# Reading mutations at an antibody interface with VapC

The target was VapC, a bacterial ribonuclease from a family best known as the toxins of toxin-antitoxin systems. The site spanned helices, strands and loops, mixing nonpolar patches with charged side chains.

Target sequence: MDAFDADVLIYAAVPGHPLGSPVRALLAASEPGVPAGIGSTLLLPELLIKPVRTENVGEVQQLTALVARLDLLPCDAATARLAVALGARYALRAADAVHLATAVHARAERFVTNNRKDFPETIGEIAITYPDRLSPPS

Starting antibody Fv: VH: EVQLVQSGAEVKKPGASVKVSCKASGYTLTSHAIHWVRQAPGQGLEWIGGIRPVAGQPFYRRKFQGRVTMTADTSTSTVYMELSSLRSEDTAVYYCARYGTYRDKRSYWGQGTLVTVSS VL: DVQVTQSPSSLSASVGDRVTITCRSSESIDFLTPDIFFSWYLHKPGKAPQLLIYEASKRASGVPDRFSGSGSGTDFTLTISSLQPEDFATYYCQQEYFNSPTFGQGTKVEIK

Computed backbone of the complex, before any changes:
Amino acid sequence: MDAFDADVLIYAAVPGHPLGSPVRALLAASEPGVPAGIGSTLLLPELLIKPVRTENVGEVQQLTALVARLDLLPCDAATARLAVALGARYALRAADAVHLATAVHARAERFVTNNRKDFPETIGEIAITYPDRLSPPS
Amino acid sequence: EVQLVQSGAEVKKPGASVKVSCKASGYTLTSHAIHWVRQAPGQGLEWIGGIRPVAGQPFYRRKFQGRVTMTADTSTSTVYMELSSLRSEDTAVYYCARYGTYRDKRSYWGQGTLVTVSS
Amino acid sequence: DVQVTQSPSSLSASVGDRVTITCRSSESIDFLTPDIFFSWYLHKPGKAPQLLIYEASKRASGVPDRFSGSGSGTDFTLTISSLQPEDFATYYCQQEYFNSPTFGQGTKVEIK
Repeated sequence: MDAFDADVLIYAAVPGHPLGSPVRALLAASEPGVPAGIGSTLLLPELLIKPVRTENVGEVQQLTALVARLDLLPCDAATARLAVALGARYALRAADAVHLATAVHARAERFVTNNRKDFPETIGEIAITYPDRLSPPS
Repeated sequence: EVQLVQSGAEVKKPGASVKVSCKASGYTLTSHAIHWVRQAPGQGLEWIGGIRPVAGQPFYRRKFQGRVTMTADTSTSTVYMELSSLRSEDTAVYYCARYGTYRDKRSYWGQGTLVTVSS
Repeated sequence: DVQVTQSPSSLSASVGDRVTITCRSSESIDFLTPDIFFSWYLHKPGKAPQLLIYEASKRASGVPDRFSGSGSGTDFTLTISSLQPEDFATYYCQQEYFNSPTFGQGTKVEIK
């Protein structure tokens, strides 16, 4: 099960983006009746506030279609406590900590992100995977 | 139905290596990590390590680092655990397991593989 | 690595008894998330281990409600409210912190 950061979903919504193509492939490859992956419900405001405010109907539709492939999990009290522990350990901002904690709490196999600075592969709680590593598939 | 089926019993001499297989069926191998746990005679359960087949990424208990190698073959839906430099205290039943997730709270375990190390 | 100490090592009880097993974690990973990575397993000879409790207090699918778990800081408890003949087994706690999952030593529950 893959968990997704907001940045890779933005790439996936941009036609022709070289880092978007492998992410779109993951979202399309899911088994019937199984979500293509997971994410935090925080993805919705992070992805959609700007295109809704600027009335970019096309971008809203694209991002909504991508996110609809995901099972979005709430930041409940347990996930929030885990986000504090992970954020303190890895010096993460609150939003990044919530995304990572959601993935770890759900026991996702990979956290797919392009934020190498804040999510180095030395994070041990989950496999950190960058989009350029998805092509060759594993 | 999710199943994990392991290779058969092995008898080895000290200093040899053993490679135990765990074949997964009823789900896509890359969707979950596989863990390895052993139980020596008269002892409790001991976690050895695991692998995330989607990334080919193993993770080992420190005690076993340098002696254990875990691999995945997604084309055959099979994971392997190889333990080298065997000692008599490595005599145990070895299990592969898939832990529960937010979608499926059950754990699934192989039937166990007895590895006997005797001089 | 986190150390997990389980007690007692064995006990004898009768059908209908209330049974309590405890585990203590040695480390600070329980600081804010003591319950998230803590599980209880049942293991019978010749069979694979079976998950009973996850996240310290949540029953796995199909586990009877006589099994309950709780945790406070570094201390975690499994309770069987009314022991049944099929509950004769060895019970293990596990700290599931994914880089170094650690089992307790086990508690063998024998029926008198």

Antibody residues are marked HC (heavy chain) or LC (light chain) and numbered sequentially along each chain; unmarked residues belong to VapC. Each design was made from, and compared with, the best one so far, called the template. All structures and binding effects came from computation rather than measurement.

## 1. HC Ser31, HC Ala55 and LC Phe37

The first design mutated HC serine 31 to asparagine, HC alanine 55 to valine and LC phenylalanine 37 to tyrosine. Predicted binding improved relative to the starting antibody.

HC Asn31 kept the main-chain hydrogen bond with Met1. HC Ala55 had only grazed Arg110, whereas the larger valine rested against Ala127. LC Phe37 had lain against Leu82 and Val104; tyrosine, with its added hydroxyl, hydrogen-bonded to the Val104 backbone and met Arg107. Elsewhere, LC Tyr97 lost its hydrogen bond to Arg89. The new packing and polar contact may both have helped, but their effects could not be separated. All three mutations entered the template.

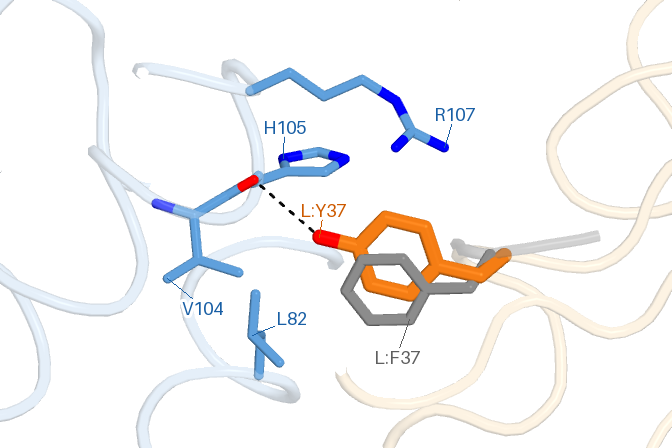
LC phenylalanine 37 to tyrosine, with the old side chain gray, the new one orange, and VapC Leu82, Val104, His105 and Arg107 blue. The close-ups each come from a single predicted structure, whose polar contacts are dashed; some don't hold up in repeat predictions, and the text doesn't count them.

## 2. LC Leu32

Mutating LC leucine 32 to glutamate was predicted to disfavor complex formation.

Leucine had nestled against the helix at Arg81 and Val84, with its backbone hydrogen-bonded to Arg81. Glutamate merely brushed Ala85, and the salt bridge from LC Asp35 to Arg81 also disappeared. Despite the arginine nearby, this spot seemed to suit a nonpolar side chain better than an acid. The template kept leucine.

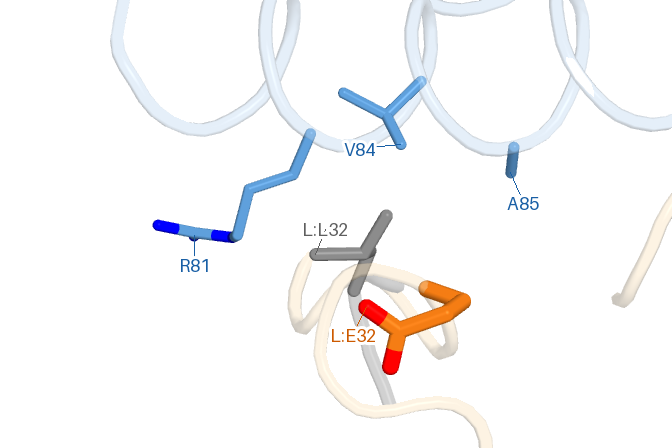
LC leucine 32 to glutamate, beside VapC Arg81, Val84 and Ala85.

## 3. HC Thr30, LC Tyr37 and LC Phe98

For HC threonine 30 to serine, LC tyrosine 37 to arginine and LC phenylalanine 98 to tyrosine, the computed outcome against the template was a large loss.

HC Thr30 had been peripheral, LC Tyr37 had engaged Val104 and Arg107, and LC Phe98 had contacted Ala85, Leu86, Arg89 and Glu125. The mutant could not be placed reliably on VapC, so its contacts offered no explanation. Repulsion between the new arginine and Arg107 was one possibility. None of the mutations was kept.

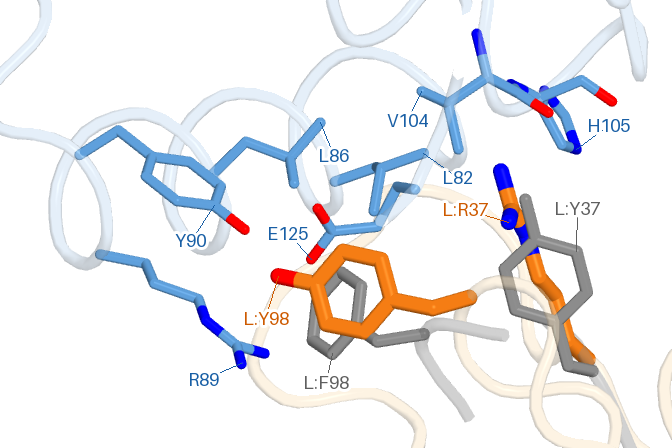
LC phenylalanine 98 to tyrosine and LC tyrosine 37 to arginine, overlaid on the template's pose near VapC Arg89, Val104, His105 and Glu125.

## 4. HC Arg103

With HC arginine 103 mutated to tyrosine, modelled binding weakened relative to the template.

Arginine had leaned on Pro35 and formed a salt bridge with Asp71. Tyrosine hydrogen-bonded to Asp71 and settled against Met1 and Ile38, both of which its neighbor HC Tyr102 then lost. The new ring apparently competed for a surface already covered, while giving up a charge pair. Arginine stayed.

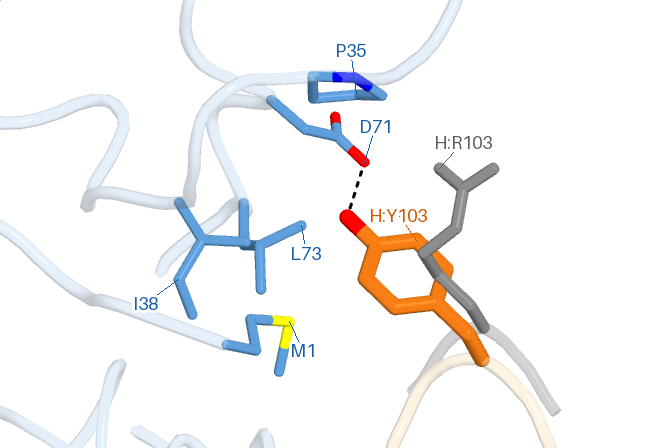
HC arginine 103 to tyrosine, with VapC Met1, Pro35, Ile38 and Asp71.

## 5. HC Tyr102

Mutating HC tyrosine 102 to phenylalanine was predicted to strongly disfavor complex formation.

Tyrosine, in CDR-H3, had sat among Met1, Ile38, Leu73 and Ala106 while hydrogen-bonding to Asp71. Phenylalanine retained the nonpolar contacts but lost Asp71. Because the two side chains differ only by a hydroxyl, the result suggested that this carboxylate, at the edge of a hydrophobic patch, needed a polar partner. The template kept tyrosine.

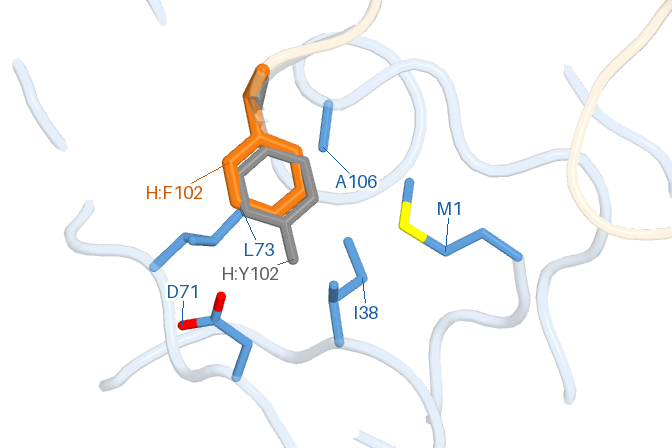
HC tyrosine 102 to phenylalanine, among VapC Met1, Ile38, Asp71, Leu73 and Ala106.

## 6. HC Tyr99, LC Ile36 and LC Tyr37

For HC tyrosine 99 to phenylalanine, LC isoleucine 36 to arginine and LC tyrosine 37 to arginine, the predicted outcome was a large loss.

HC Phe99 gave up a faint contact with Arg107, while LC Arg36 kept Ala78 and added His105. LC Arg37 hydrogen-bonded to the backbones of Val104 and His105 but brought its positive charge close to Arg107. LC Leu32 also lost its hydrogen bond to Arg81. Adding cations to a surface that already carried arginines plausibly outweighed the new bonds, although no single mutation could be blamed. The design was set aside.

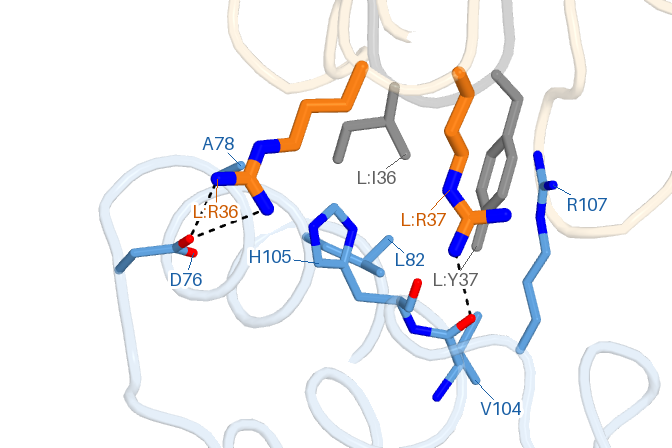
LC tyrosine 37 to arginine and LC isoleucine 36 to arginine, near VapC Ala78, Val104, His105 and Arg107.

## 7. HC Asn31, HC Tyr102 and LC Tyr37

This design mutated HC asparagine 31 to serine, HC tyrosine 102 to isoleucine and LC tyrosine 37 to phenylalanine. Computed binding weakened.

Two mutations restored starting residues. HC Ser31 held the main-chain bond to Met1, and LC Phe37 exchanged the Val104 hydrogen bond for packing against Leu82 and Val104. HC Ile102 kept Leu73 and Ala106 and made a main-chain bond to the latter, but no longer reached Met1, Ile38 or Asp71. Losing Asp71 probably contributed, as in design 5, though the reversions clouded the comparison. The template was retained.

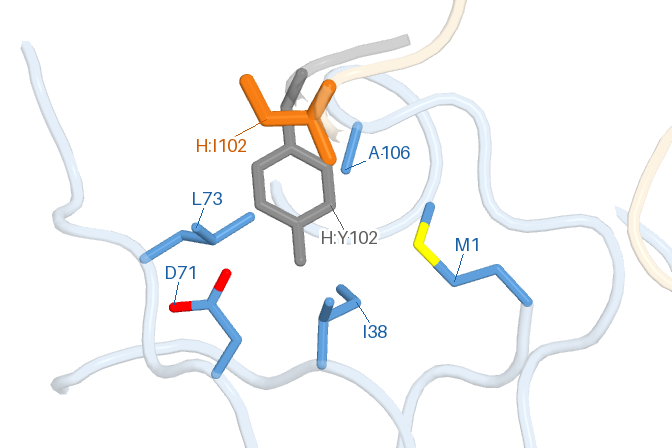
HC tyrosine 102 to isoleucine, with VapC Met1, Ile38, Asp71, Leu73 and Ala106.

## 8. HC Arg52, HC Tyr99 and LC Asp30

Together, HC arginine 52 to lysine, HC tyrosine 99 to alanine and LC aspartate 30 to leucine were predicted to disfavor complex formation sharply.

HC Arg52 had formed a salt bridge with Glu109, bonded to the Gly124 backbone and lain along Ile126 and Ala127. HC Tyr99 and LC Asp30 had only skimmed Arg107 and Ala85, respectively. Lysine preserves charge but lacks arginine's broad hydrogen-bonding group, which made it a suspect. With no dependable structure for the mutant complex, that remained a guess. All three mutations were dropped.

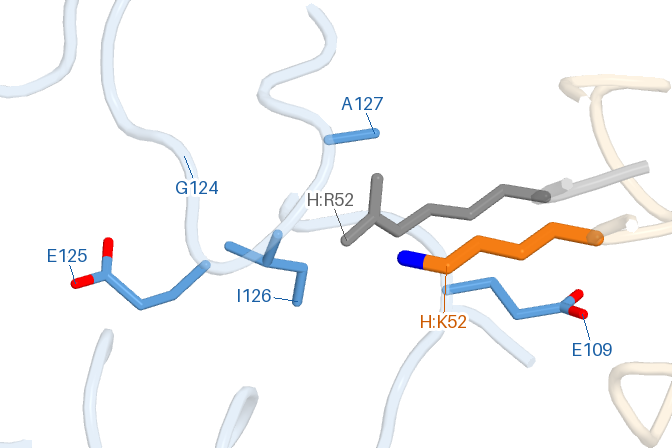
HC arginine 52 to lysine, near VapC Glu109, Gly124, Ile126 and Ala127.

## 9. HC Gly100

For HC glycine 100 to isoleucine, the modelled outcome against the template was a gain.

Glycine had made a backbone hydrogen bond to Arg107, whereas isoleucine scarcely reached that residue, and LC Phe98 lost touch with Leu86. These contacts did not explain the gain. Replacing flexible glycine with a branched residue may have steadied CDR-H3. HC Ile100 was carried forward.

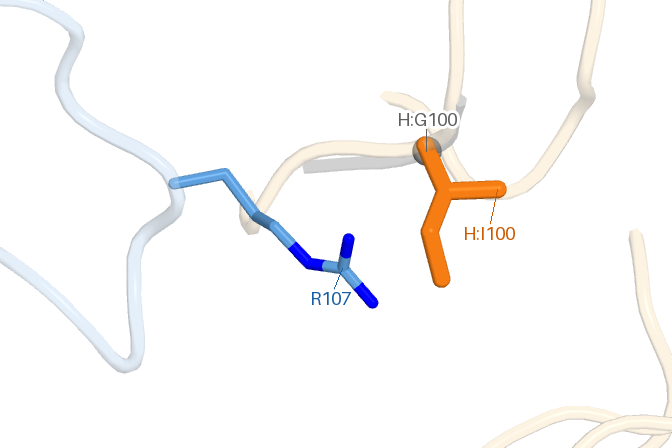
HC glycine 100 to isoleucine, beside VapC Arg107.

## 10. LC Pro101

With LC proline 101 mutated to tryptophan, predicted binding improved relative to the template.

Neither residue made lasting contact with VapC, so the effect was presumably indirect. HC Asn31 gained a hydrogen bond to the Met1 backbone, HC Tyr99 closed against Arg107, and LC Phe98 reached Gly124. Other contacts faded, including that of HC Gln57 with Ala127. The bulky ring may have adjusted how the antibody's loops sat together. LC Trp101 joined the template.

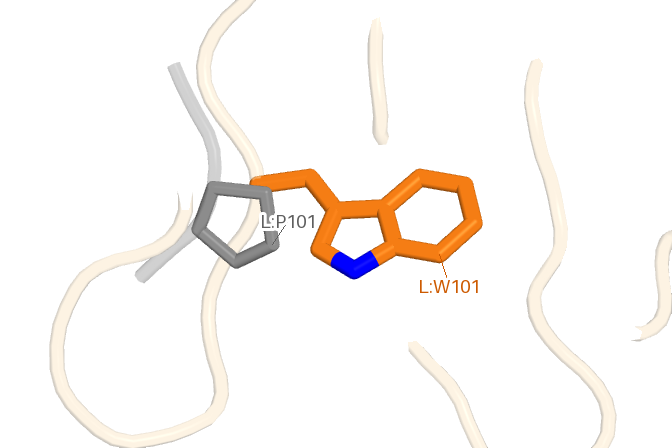
LC proline 101 to tryptophan, with no VapC residue near enough to appear.

## 11. HC Tyr99

Mutating HC tyrosine 99 to arginine was predicted to leave complex formation essentially unaffected.

Like tyrosine, arginine lay against Arg107. It added a salt bridge to Glu109, but also put two positive charges side by side. Arg107 meanwhile switched its salt bridge from LC Glu96 to LC Glu55. Attraction and repulsion may have roughly cancelled. The template kept tyrosine.

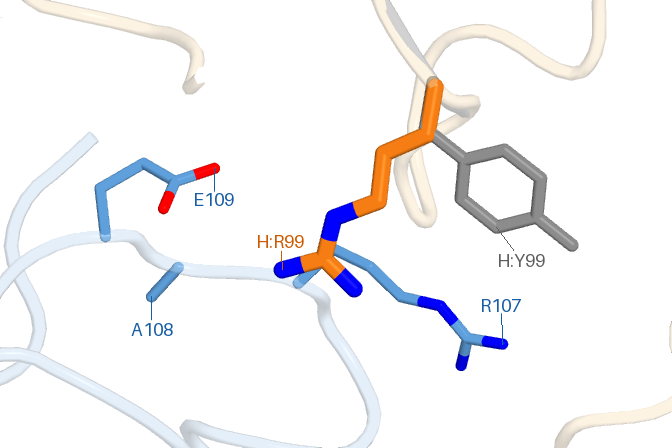
HC tyrosine 99 to arginine, with VapC Arg107, Ala108 and Glu109.

## 12. LC Ile36

For LC isoleucine 36 to tyrosine, the computed binding outcome was a loss.

Isoleucine had rested on Ala78; the longer aromatic side chain met Leu82 and His105 instead. The salt bridge from LC Asp35 to Arg81 and the hydrogen bond from LC Glu55 to His105 both vanished, suggesting that the ring fitted only at its neighbors' expense. Isoleucine stayed.

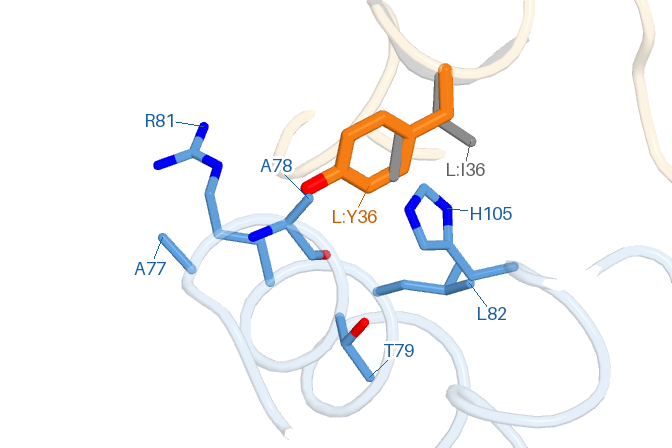
LC isoleucine 36 to tyrosine, near VapC Ala78, Arg81, Leu82 and His105.

## 13. LC Phe98

With LC phenylalanine 98 mutated to tyrosine, modelled binding was about unchanged.

The ring remained against Glu125 and traded Gly124 for Arg89, with no new hydrogen bond to VapC. Its tolerance here hinted that this mutation had not driven the loss in design 3, although the template had since changed. Phenylalanine was retained.

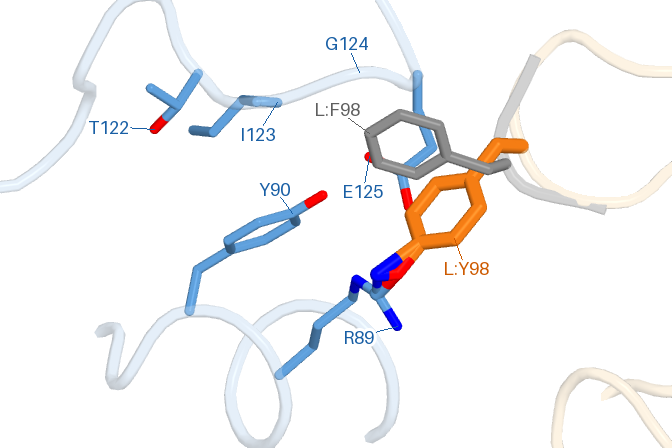
LC phenylalanine 98 to tyrosine, beside VapC Arg89, Gly124 and Glu125.

## 14. HC Tyr102

Mutating HC tyrosine 102 to leucine was predicted to disfavor complex formation heavily.

Leucine still touched Met1, Leu73 and Ala106, but lost Ile38, Asp71 and the main-chain bond to Ala106. On either side, HC Thr101 released Arg107 and HC Arg103 released Pro35. Hydrophobicity alone seemed a poor substitute for tyrosine's reach and hydroxyl. The mutation was discarded.

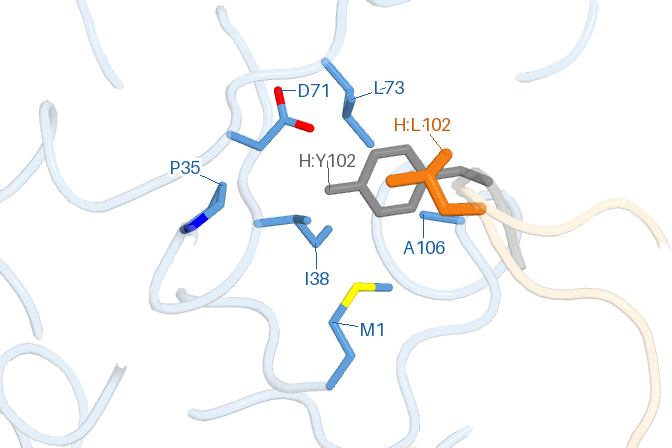
HC tyrosine 102 to leucine, among VapC Met1, Ile38, Asp71, Leu73 and Ala106.

## 15. HC Asn31

For HC asparagine 31 to arginine, the predicted outcome against the template was a wash.

Arginine preserved the main-chain bond to Met1. It gave up asparagine's other contacts there and hydrogen-bonded to the Pro35 backbone instead, apparently an even exchange. Asparagine stayed.

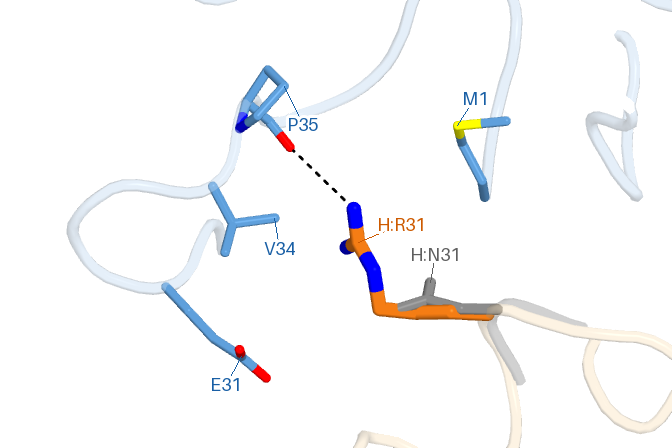
HC asparagine 31 to arginine, with VapC Met1, Glu31, Val34 and Pro35.

## 16. HC Thr30, HC Ala33 and HC Tyr102

This design mutated HC threonine 30 to lysine, HC alanine 33 to arginine and HC tyrosine 102 to methionine. Computed binding weakened.

HC Lys30 remained at the fringe near Met1. HC Arg33 kept alanine's backbone bond to Glu109 and added a salt bridge there, but approached the like charge of Arg107. HC Met102 covered tyrosine's nonpolar patch without its hydrogen bonds to Asp71 and Ala106. That matched the loss of Asp71 in the other replacements of HC Tyr102, though methionine's share was not isolated. None was adopted.

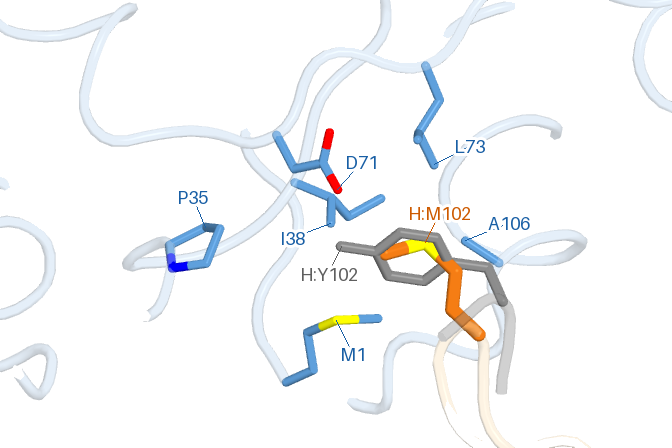
HC tyrosine 102 to methionine, with VapC Met1, Ile38, Asp71, Leu73 and Ala106.

## What the predictions favored

Design 10 was the best overall, with predicted binding far better than the starting antibody's. It carried HC Asn31, HC Val55, HC Ile100, LC Tyr37 and LC Trp101, and its interface was modelled with confidence.

Final sequence: VH: EVQLVQSGAEVKKPGASVKVSCKASGYTLTNHAIHWVRQAPGQGLEWIGGIRPVVGQPFYRRKFQGRVTMTADTSTSTVYMELSSLRSEDTAVYYCARYITYRDKRSYWGQGTLVTVSS VL: DVQVTQSPSSLSASVGDRVTITCRSSESIDFLTPDIYFSWYLHKPGKAPQLLIYEASKRASGVPDRFSGSGSGTDFTLTISSLQPEDFATYYCQQEYFNSWTFGQGTKVEIK

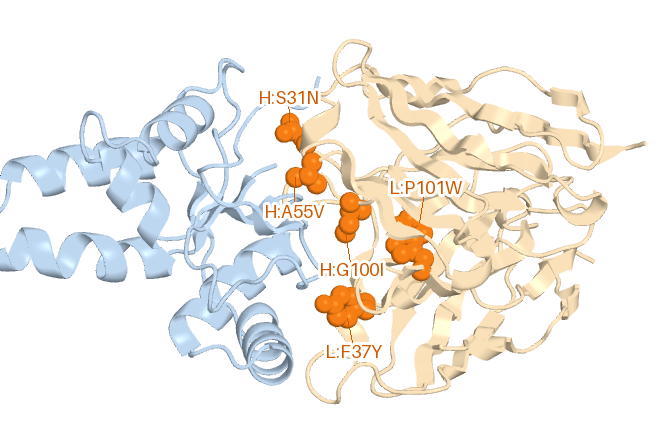
The whole final complex, with VapC pale blue, the antibody pale orange and the side chains that differ from the start as orange spheres.

The clearest preference was for tyrosine at HC 102, with its ring on the nonpolar patch and its hydroxyl at Asp71. The predictions also favored arginine over tyrosine at HC 103, and aliphatic side chains at LC 32 and LC 36 along the helix bearing Ala78 and Val84. Salt bridges joined HC Arg52 to Glu109, LC Asp35 to Arg81 and LC Glu96 to Arg107, though none was tested alone.

HC Ile100 and LC Trp101 each improved predicted binding with little or no direct contact. HC Asn31, HC Val55 and LC Tyr37 were favored only as a group, and in the final model LC Tyr37 lay against Leu82 without its earlier Val104 bond. Arginine was tolerated at HC 31 and HC 99, as was tyrosine at LC 98.

The predictions argued against removing Asp71's hydrogen-bond partner, placing an acid at LC 32, or adding rings that displaced a neighbor's contacts. More tentatively, they disfavored positive charge near Arg107 without a compensating acid, particularly at LC 37.